The target is an MPN domain-containing protein from bacteria, and the sequence used here may be just one domain of it. MPN domains are a widespread fold, best known from a family of zinc-dependent proteases that remove ubiquitin.

Target sequence: MVATNSTAKAKRPAGRSGVRTCEPAPAYGVPDGVLSFRHGLRARERGVLDRALEIVGRALREREVFRTPDAVKHYLQLHLAGEQREHFAVMYLDSQHRLIAFQVHFTGTVTQTSVYPREIVLAALGYNAVAAVLAHNHPSGTVTPSPADEALTQALKAGLALVDVRVLDHVIVAPGAALSMAERGLI

The site is mostly helical. Its middle is greasy, with Phe37, Val48, Leu49, Ala52, Ile55, Val56, Phe66, Ala71 and Leu78. Around that sits a lot of positive charge (Arg42, Arg44, Arg51, Arg58, Arg63), plus one useful acid, Glu45. Loop residues such as Gly82 and Gly176 close off one side.

The binder is a 66-residue minibinder made of two helices joined by a short loop.

Starting design: MSYSEEDDDARELEELYKEFERFYEEARRAEEESGSDERRYRAFRHYRFFREIMRSLLEFLRKLQQ

In helix 1, the binder's Glu6, Asp9 and Glu12 form salt bridges with target Arg63, Arg58 and Arg51, while Leu13 packs against Ala52 and Ile55. Helix 2 supplies most of the grease: Phe49 reaches Phe37, Leu49 and Leu78, Leu57 sits on Val56 and His74, and Phe60 lies against Thr68 and Ala71. The structures and the outcomes below are all model predictions, not experimental findings. Each variant is compared with the parent, meaning the best design so far.

The first variant carries a single change, E19D, in helix 1. The predicted effect is positive, so it becomes the parent. Glu19 has no lasting contact with the target, and Asp19 only grazes target Arg44. Both side chains are acidic and differ by little more than length, so the contacts don't really explain the gain.

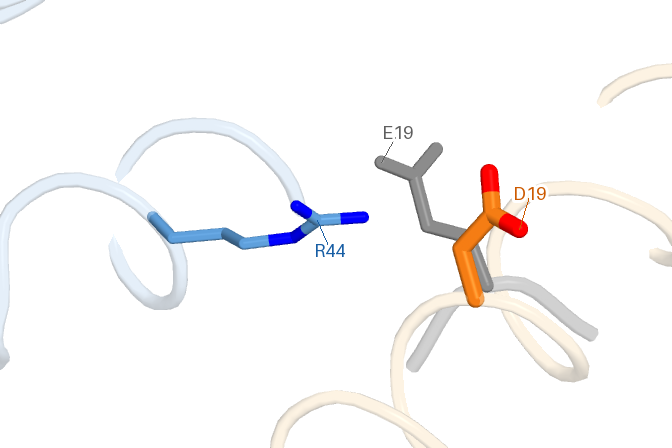
Close-up of E19D, with the old side chain in gray, the new one in orange and the target's Arg44 in blue. Each close-up shows one of several predicted models, with close polar atoms joined by dashes; the text counts only contacts that most of the models share.

Next come four changes at once: F23D in helix 1, and R45M, L57M and L61A in helix 2. The predicted effect is strongly negative, and the parent stays. Before the changes, Phe23 lies against target Arg42 and Arg44, Arg45 against Gln84, Leu57 against Val56 and His74, and Leu61 against Ile55. Afterwards the model can't place the binder with any confidence, so there are no new contacts to compare. Losing greasy bulk at 23 and 61 probably hurts, but the four changes can't be separated.

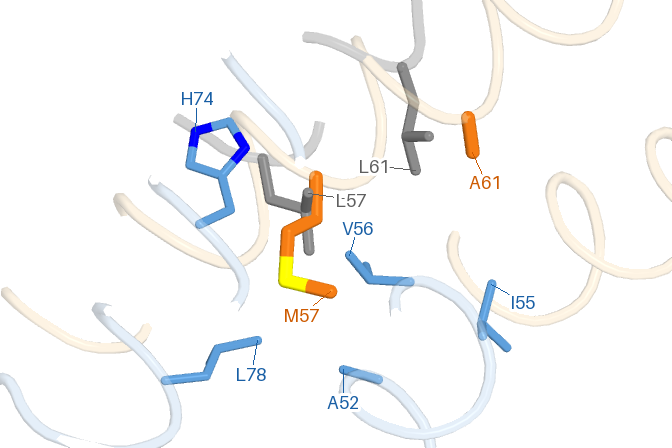
Close-up of L57M and L61A, with the target's Ala52, Ile55, Val56, His74 and Leu78.

Another foursome follows, all in helix 2: R42F, H46K, F50Y and L64F. Here the predicted effect is positive, and all four are carried forward. Phe42 gains packing on target Leu35, where Arg42 had no steady partner. Lys46 keeps Phe37 and Leu41 but swaps His46's hydrogen bond with Glu45 for one to the backbone of Gly40. Tyr50 still packs on Leu41 and Leu49, adds Phe37 and Leu78, and hydrogen-bonds to the backbone of Arg38. Phe64 stays on Arg63, as Leu64 did. The binder also shifts on the target. A likely contributor is tyrosine's hydroxyl, which lets an aromatic ring pack and hydrogen-bond at once, though nothing here isolates it.

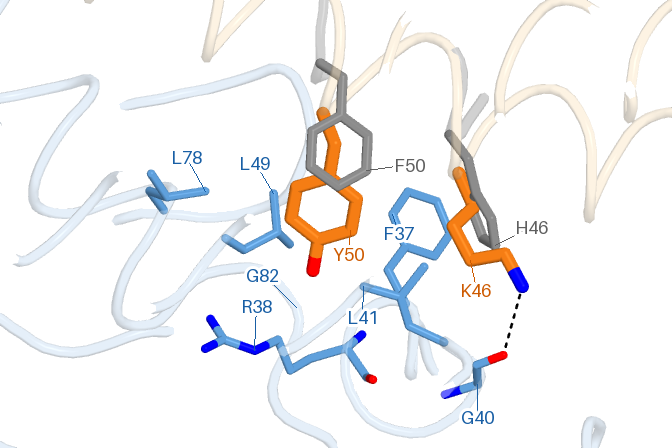
Close-up of F50Y and H46K, the old binder laid onto the new pose, with the target's Phe37, Arg38, Gly40, Leu41, Leu49, Leu78 and Gly82.

The next variant combines S36D in the loop with Y50F, I53V and M54E in helix 2. The predicted effect is neutral, and the parent is kept. Position 36 touches nothing steadily either way. Phe50 loses the hydrogen bond to Arg38 and most of its packing, keeping only Glu45; Val53 holds Leu78 but gives up His74 and Gln77; Glu54 drops Met54's contact with Leu49. Against that, the binder shifts, its Phe20 reaches target Ala52 and its Glu26 forms a salt bridge with Arg42. These gains may offset the losses.

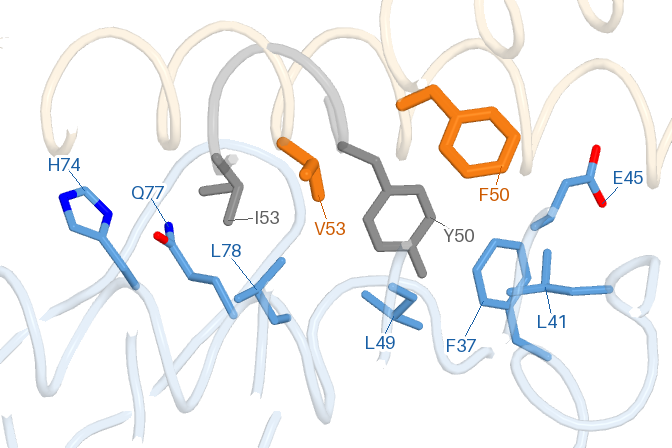
Close-up of Y50F and I53V, with the target's Phe37, Leu41, Glu45, Leu49, His74, Gln77 and Leu78.

Then E12D and L16R in helix 1 are paired with F49V and Y50E in helix 2. The predicted effect is negative, and by a wide margin, so nothing is carried forward. In the parent, Glu12 has its salt bridge with target Arg51, Leu16 packs on Val48, Arg51 and Ala52, Phe49 covers Phe37 and Pro175, and Tyr50 has the contacts described above. The variant has no trustworthy pose. One plausible problem is L16R, which would put a positive charge where leucine sat against Arg51, but the blame can't be assigned to any single change.

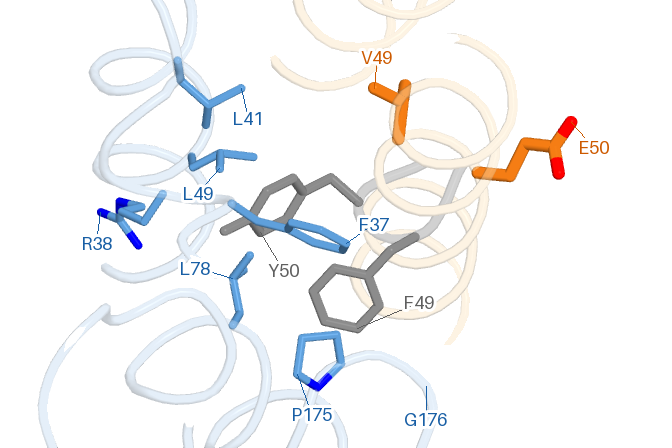
Close-up of Y50E and F49V, the variant laid onto the earlier design's pose, with the target's Phe37, Arg38, Leu41, Leu49, Leu78, Pro175 and Gly176.

E5K, near the start of helix 1, is tested alone. The predicted effect is neutral; the parent doesn't change. Glu5 sits uncomfortably close to target Glu62, acid near acid. Lys5 removes that clash of charge but ends up near Arg58, base near base. Trading one mild repulsion for another would fit a result that goes nowhere.

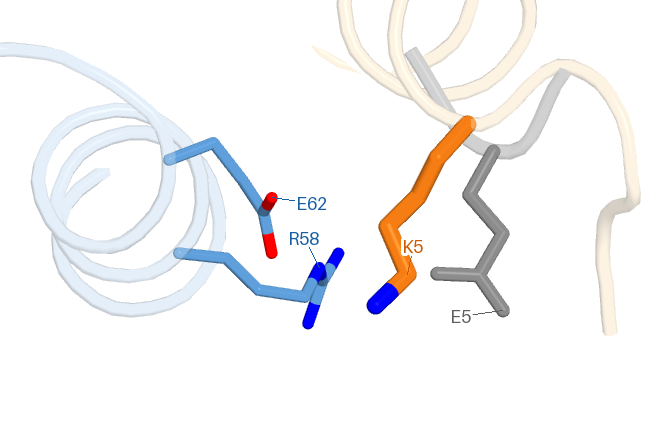
Close-up of E5K, with the target's Arg58 and Glu62.

The following variant has L13E in helix 1 and Y47L, L57A and L61F in helix 2. It's a large step down: the predicted effect is strongly negative, and the parent stands. Glu13 loses Leu13's packing on target Ala52 and Ile55. Leu47 loses Tyr47's packing on Leu41 and its hydrogen bond with Glu45. Ala57 keeps His74 and picks up Leu78 but lets go of Val56. Only Phe61 clearly gains, packing on Ile55, Val56 and Ala59, which Leu61 merely brushed or missed. A charged side chain against the greasy Ala52 and Ile55 is a likely cost, though it comes bundled with the rest.

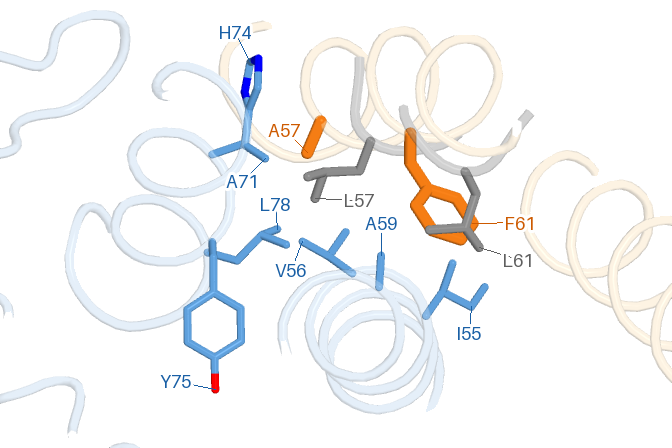
Close-up of L57A and L61F, with the target's Ile55, Val56, Ala59, Ala71, His74, Tyr75 and Leu78.

D9W in helix 1 now joins R39Q, K46E and F64K in helix 2. Again the predicted effect is strongly negative, and the parent is unchanged. Trp9 spreads over target Ile55, Arg58, Ala59 and Glu62, so it has more contacts than Asp9, but the salt bridge with Arg58 is gone. Glu46 keeps Lys46's neighbors and its hydrogen bond to the backbone of Gly40. Lys64 hardly meets Arg63, where Phe64 packed, and position 39 is contact-free throughout. The lost salt bridge may matter more than the added surface, but the changes aren't separated.

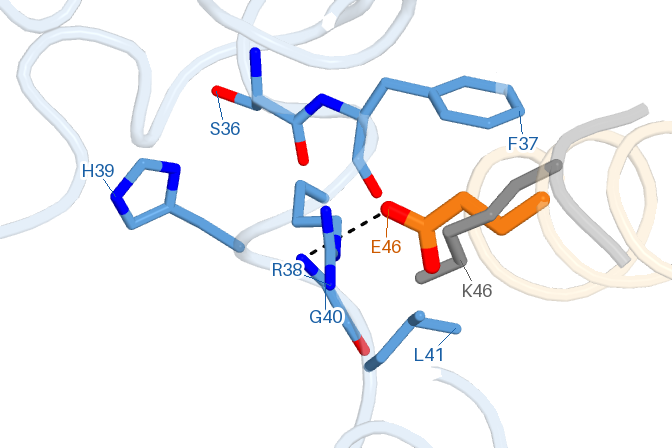
Close-up of K46E, with the target's Ser36, Phe37, Arg38, His39, Gly40 and Leu41.

R45S, in helix 2, is a single change. The predicted effect is roughly neutral, and the parent remains. Arg45 makes only fleeting contact with target Phe37, and Ser45 makes none that lasts. With so little there to lose, a flat result is reasonable.

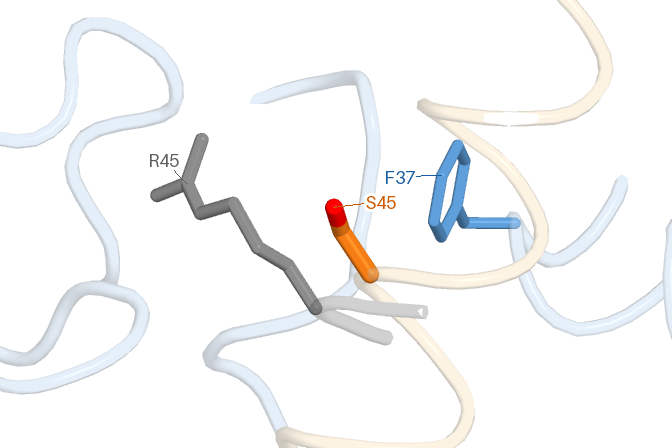
Close-up of R45S, with the target's Phe37.

Farther along helix 2, F60R is also made alone. The predicted effect is negative and large, so the parent keeps phenylalanine. Phe60 packs on target Ala59, Leu60, Arg63, Thr68 and Ala71; Arg60 is left with Asp70 and Ala71. Being near an acid doesn't seem to repay a charged side chain for the greasy contacts lost. Since nothing else is changed, this loss belongs to position 60.

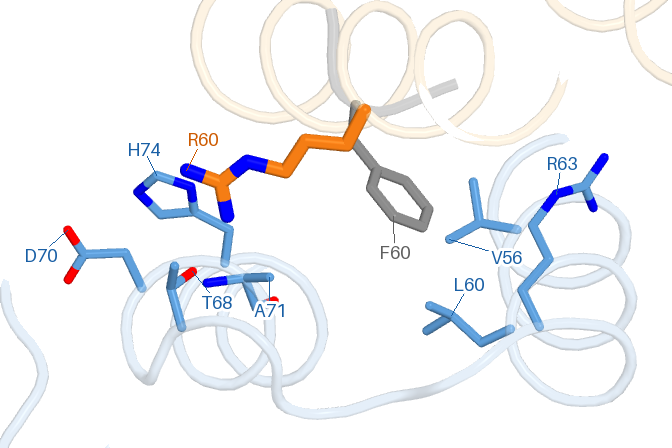
Close-up of F60R, with the target's Val56, Leu60, Arg63, Thr68, Asp70, Ala71 and His74.

F49Q is another lone change in helix 2. The predicted effect is strongly negative, and the parent holds. Phe49 packs on target Phe37 and Pro175, while Gln49 just grazes Pro175. Contacts from the binder's Lys46, Tyr50 and Met54 weaken too. Glutamine is polar and has no aromatic ring to set against Phe37, which probably accounts for much of the drop.

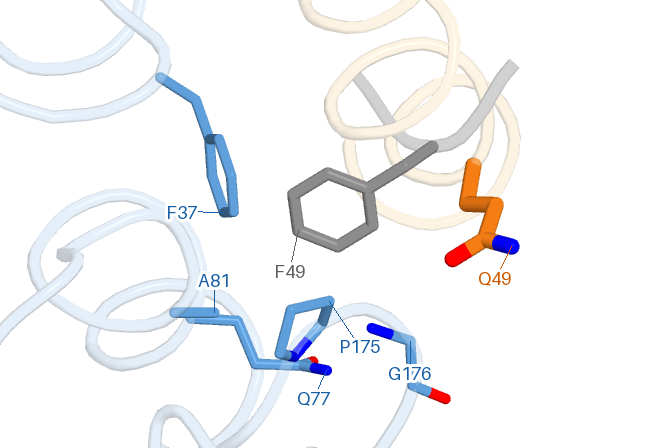
Close-up of F49Q, with the target's Phe37, Gln77, Ala81, Pro175 and Gly176.

Milder swaps come next: L13I in helix 1 with F49L, F60Y and L61M in helix 2. Even so, the predicted effect is strongly negative, and the parent isn't replaced. Ile13 keeps target Ile55 but loses Ala52, Leu49 keeps Phe37 but loses Pro175, and neither Tyr60 nor Met61 has a steady partner. The pose moves as well. Tyr60 losing all of Phe60's packing looks costly, but the share due to each change is unknown.

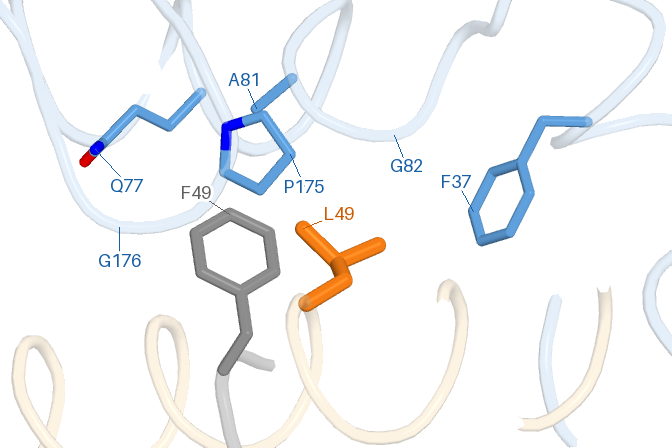
Close-up of F49L, with the target's Phe37, Gln77, Ala81, Gly82, Pro175 and Gly176.

F42W, at the start of helix 2, changes one aromatic into a larger one. The predicted effect is neutral, and the parent stays with Phe42. Phe42 packs on target Leu35, whereas Trp42 finds no steady contact. That suggests the Leu35 contact contributes little.

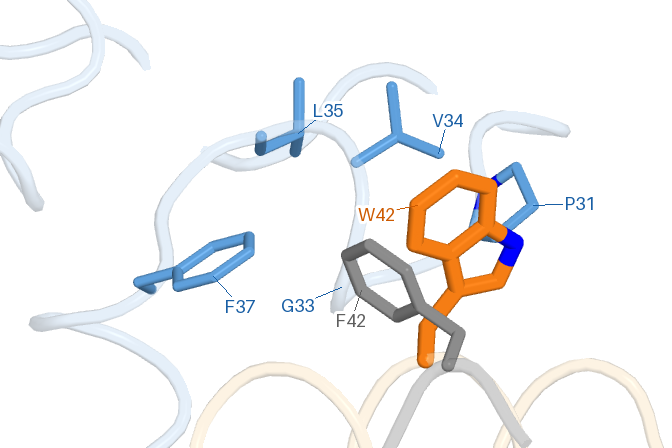
Close-up of F42W, with the target's Pro31, Gly33, Val34, Leu35 and Phe37.

L61V trims one greasy side chain in helix 2. No real movement here: the predicted effect is neutral, and the parent keeps Leu61. Leu61 brushes target Ile55 and Ala59, and Val61 brushes Val56 and Ala59. Both are nonpolar and lightly engaged, so the small difference in size seems not to matter.

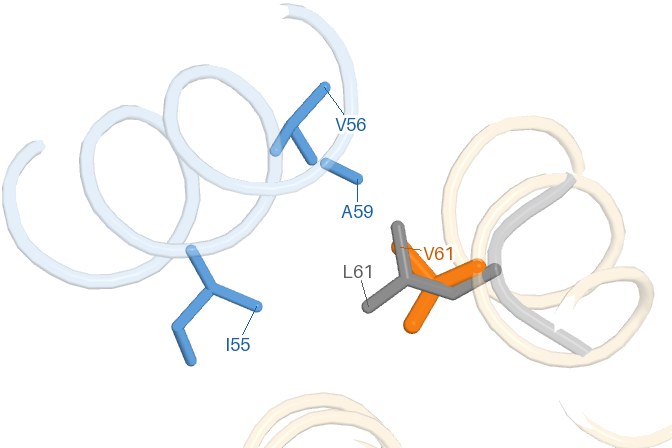
Close-up of L61V, with the target's Ile55, Val56 and Ala59.

The next variant enlarges L16F and F20W in helix 1 and adds L57S and L61W in helix 2. The predicted effect is strongly negative, and the parent survives. Phe16 keeps Leu16's contacts with target Val48, Arg51 and Ala52. Trp20 retains Leu41 and Glu45 but loses Phe20's packing on Val48 and Leu49. Ser57 hydrogen-bonds to His74 in place of Leu57's packing on Val56 and His74, and Trp61 touches no more than Leu61 did. Small, polar serine is a poor stand-in for leucine's bulk, which may be part of the trouble.

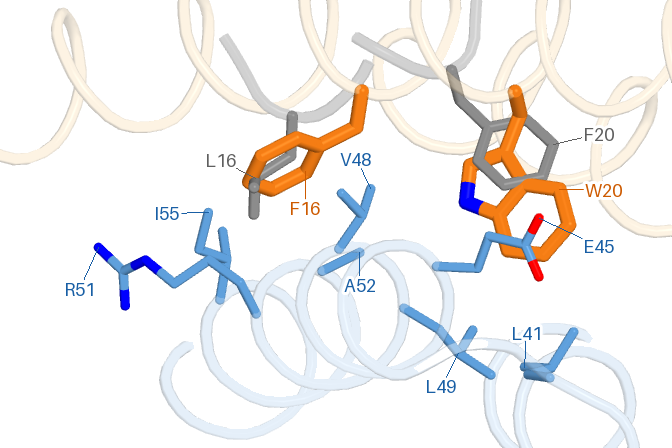
Close-up of L16F and F20W, with the target's Leu41, Glu45, Val48, Leu49, Arg51, Ala52 and Ile55.

F44A, in helix 2, sits away from the target. The predicted effect is positive, and Ala44 is carried into a new parent. Neither Phe44 nor Ala44 has a steady target contact, so any benefit must be indirect. The pose shifts: the binder's Phe20 now packs on target Ala52, Glu6 on Arg63, and Glu26 forms a salt bridge with Arg42, while Lys46 loses its hydrogen bond to Gly40. Removing a bulky ring may let the binder settle differently, but that is only a guess.

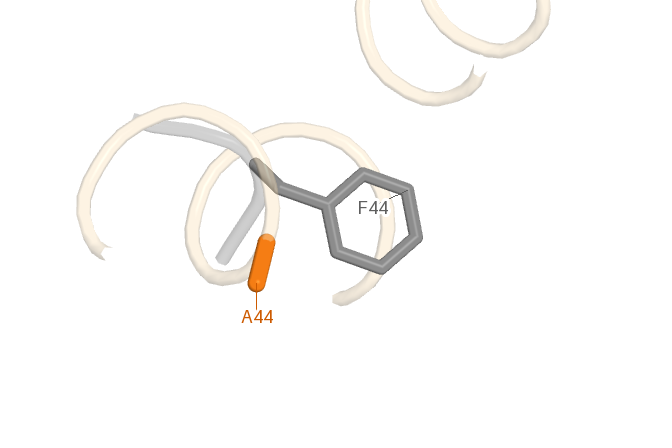
Close-up of F44A, the old binder laid onto the new pose, with no target residue close enough to be drawn.

E52L, also in helix 2, is tried on that parent. The predicted effect is neutral, so Glu52 stays. Glu52 hydrogen-bonds to target Gln77 and to the backbone of Gly176; Leu52 gives those up and packs on Pro175 and Gly176 instead. Polar contacts are exchanged for greasy ones, apparently at about even value.

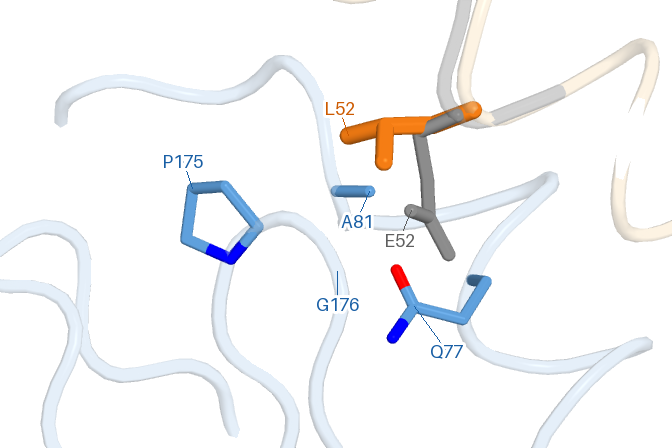
Close-up of E52L, with the target's Gln77, Ala81, Pro175 and Gly176.

The best design overall is therefore the F44A variant, which also carries E19D, R42F, H46K, F50Y and L64F. Its predicted effect relative to the starting design is positive and large.

Final design: MSYSEEDDDARELEELYKDFERFYEEARRAEEESGSDERRYFAARKYRFYREIMRSLLEFLRKFQQ

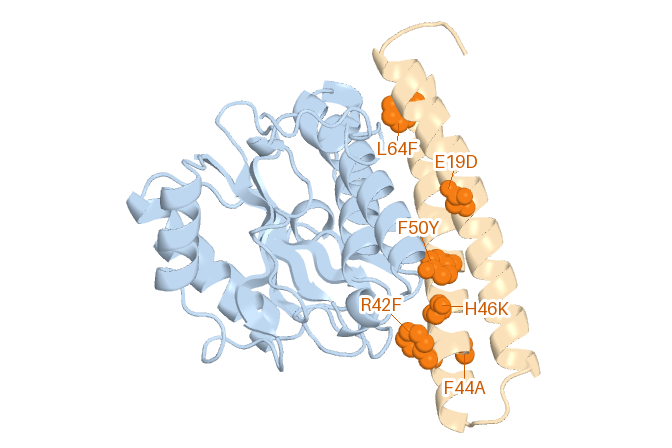
The whole final complex, with the target in pale blue, the binder in pale orange and the side chains that differ from the start as orange spheres.

So what does this target want from a binder? The predictions favor a greasy, aromatic stripe on helix 2. Phe49, against target Phe37, Leu49 and Ala81, and Phe60, against Val56, Phe66 and Ala71, are the clearest anchors, because F49Q and F60R each fail alone. Leucine or valine at 49 and tyrosine at 60 appear only in poor combinations, so they are doubtful rather than excluded. Leu57 and helix 1's Leu13 also look worth keeping, since every variant that alters them does badly, but always alongside other changes.

Around the grease, the predictions favor acids facing the target's arginines: Glu6 with Arg63, Asp9 with Arg58, Glu12 with Arg51 and Glu26 with Arg42. That pairing is sound chemistry, though no single change tests it. Tyr50 and Lys46 both meet Glu45 in the final model, but they arrived in a group, so their separate value is open.

Other positions are forgiving. Lysine at 5, serine at 45, tryptophan at 42, valine at 61 and leucine at 52 each leave the prediction about level. At 44, which faces away from the target, small alanine is favored over phenylalanine. Above all, avoid putting polar or charged side chains at 49 and 60, and don't count on extra contacts alone: Trp9 gains several in a variant that still does badly.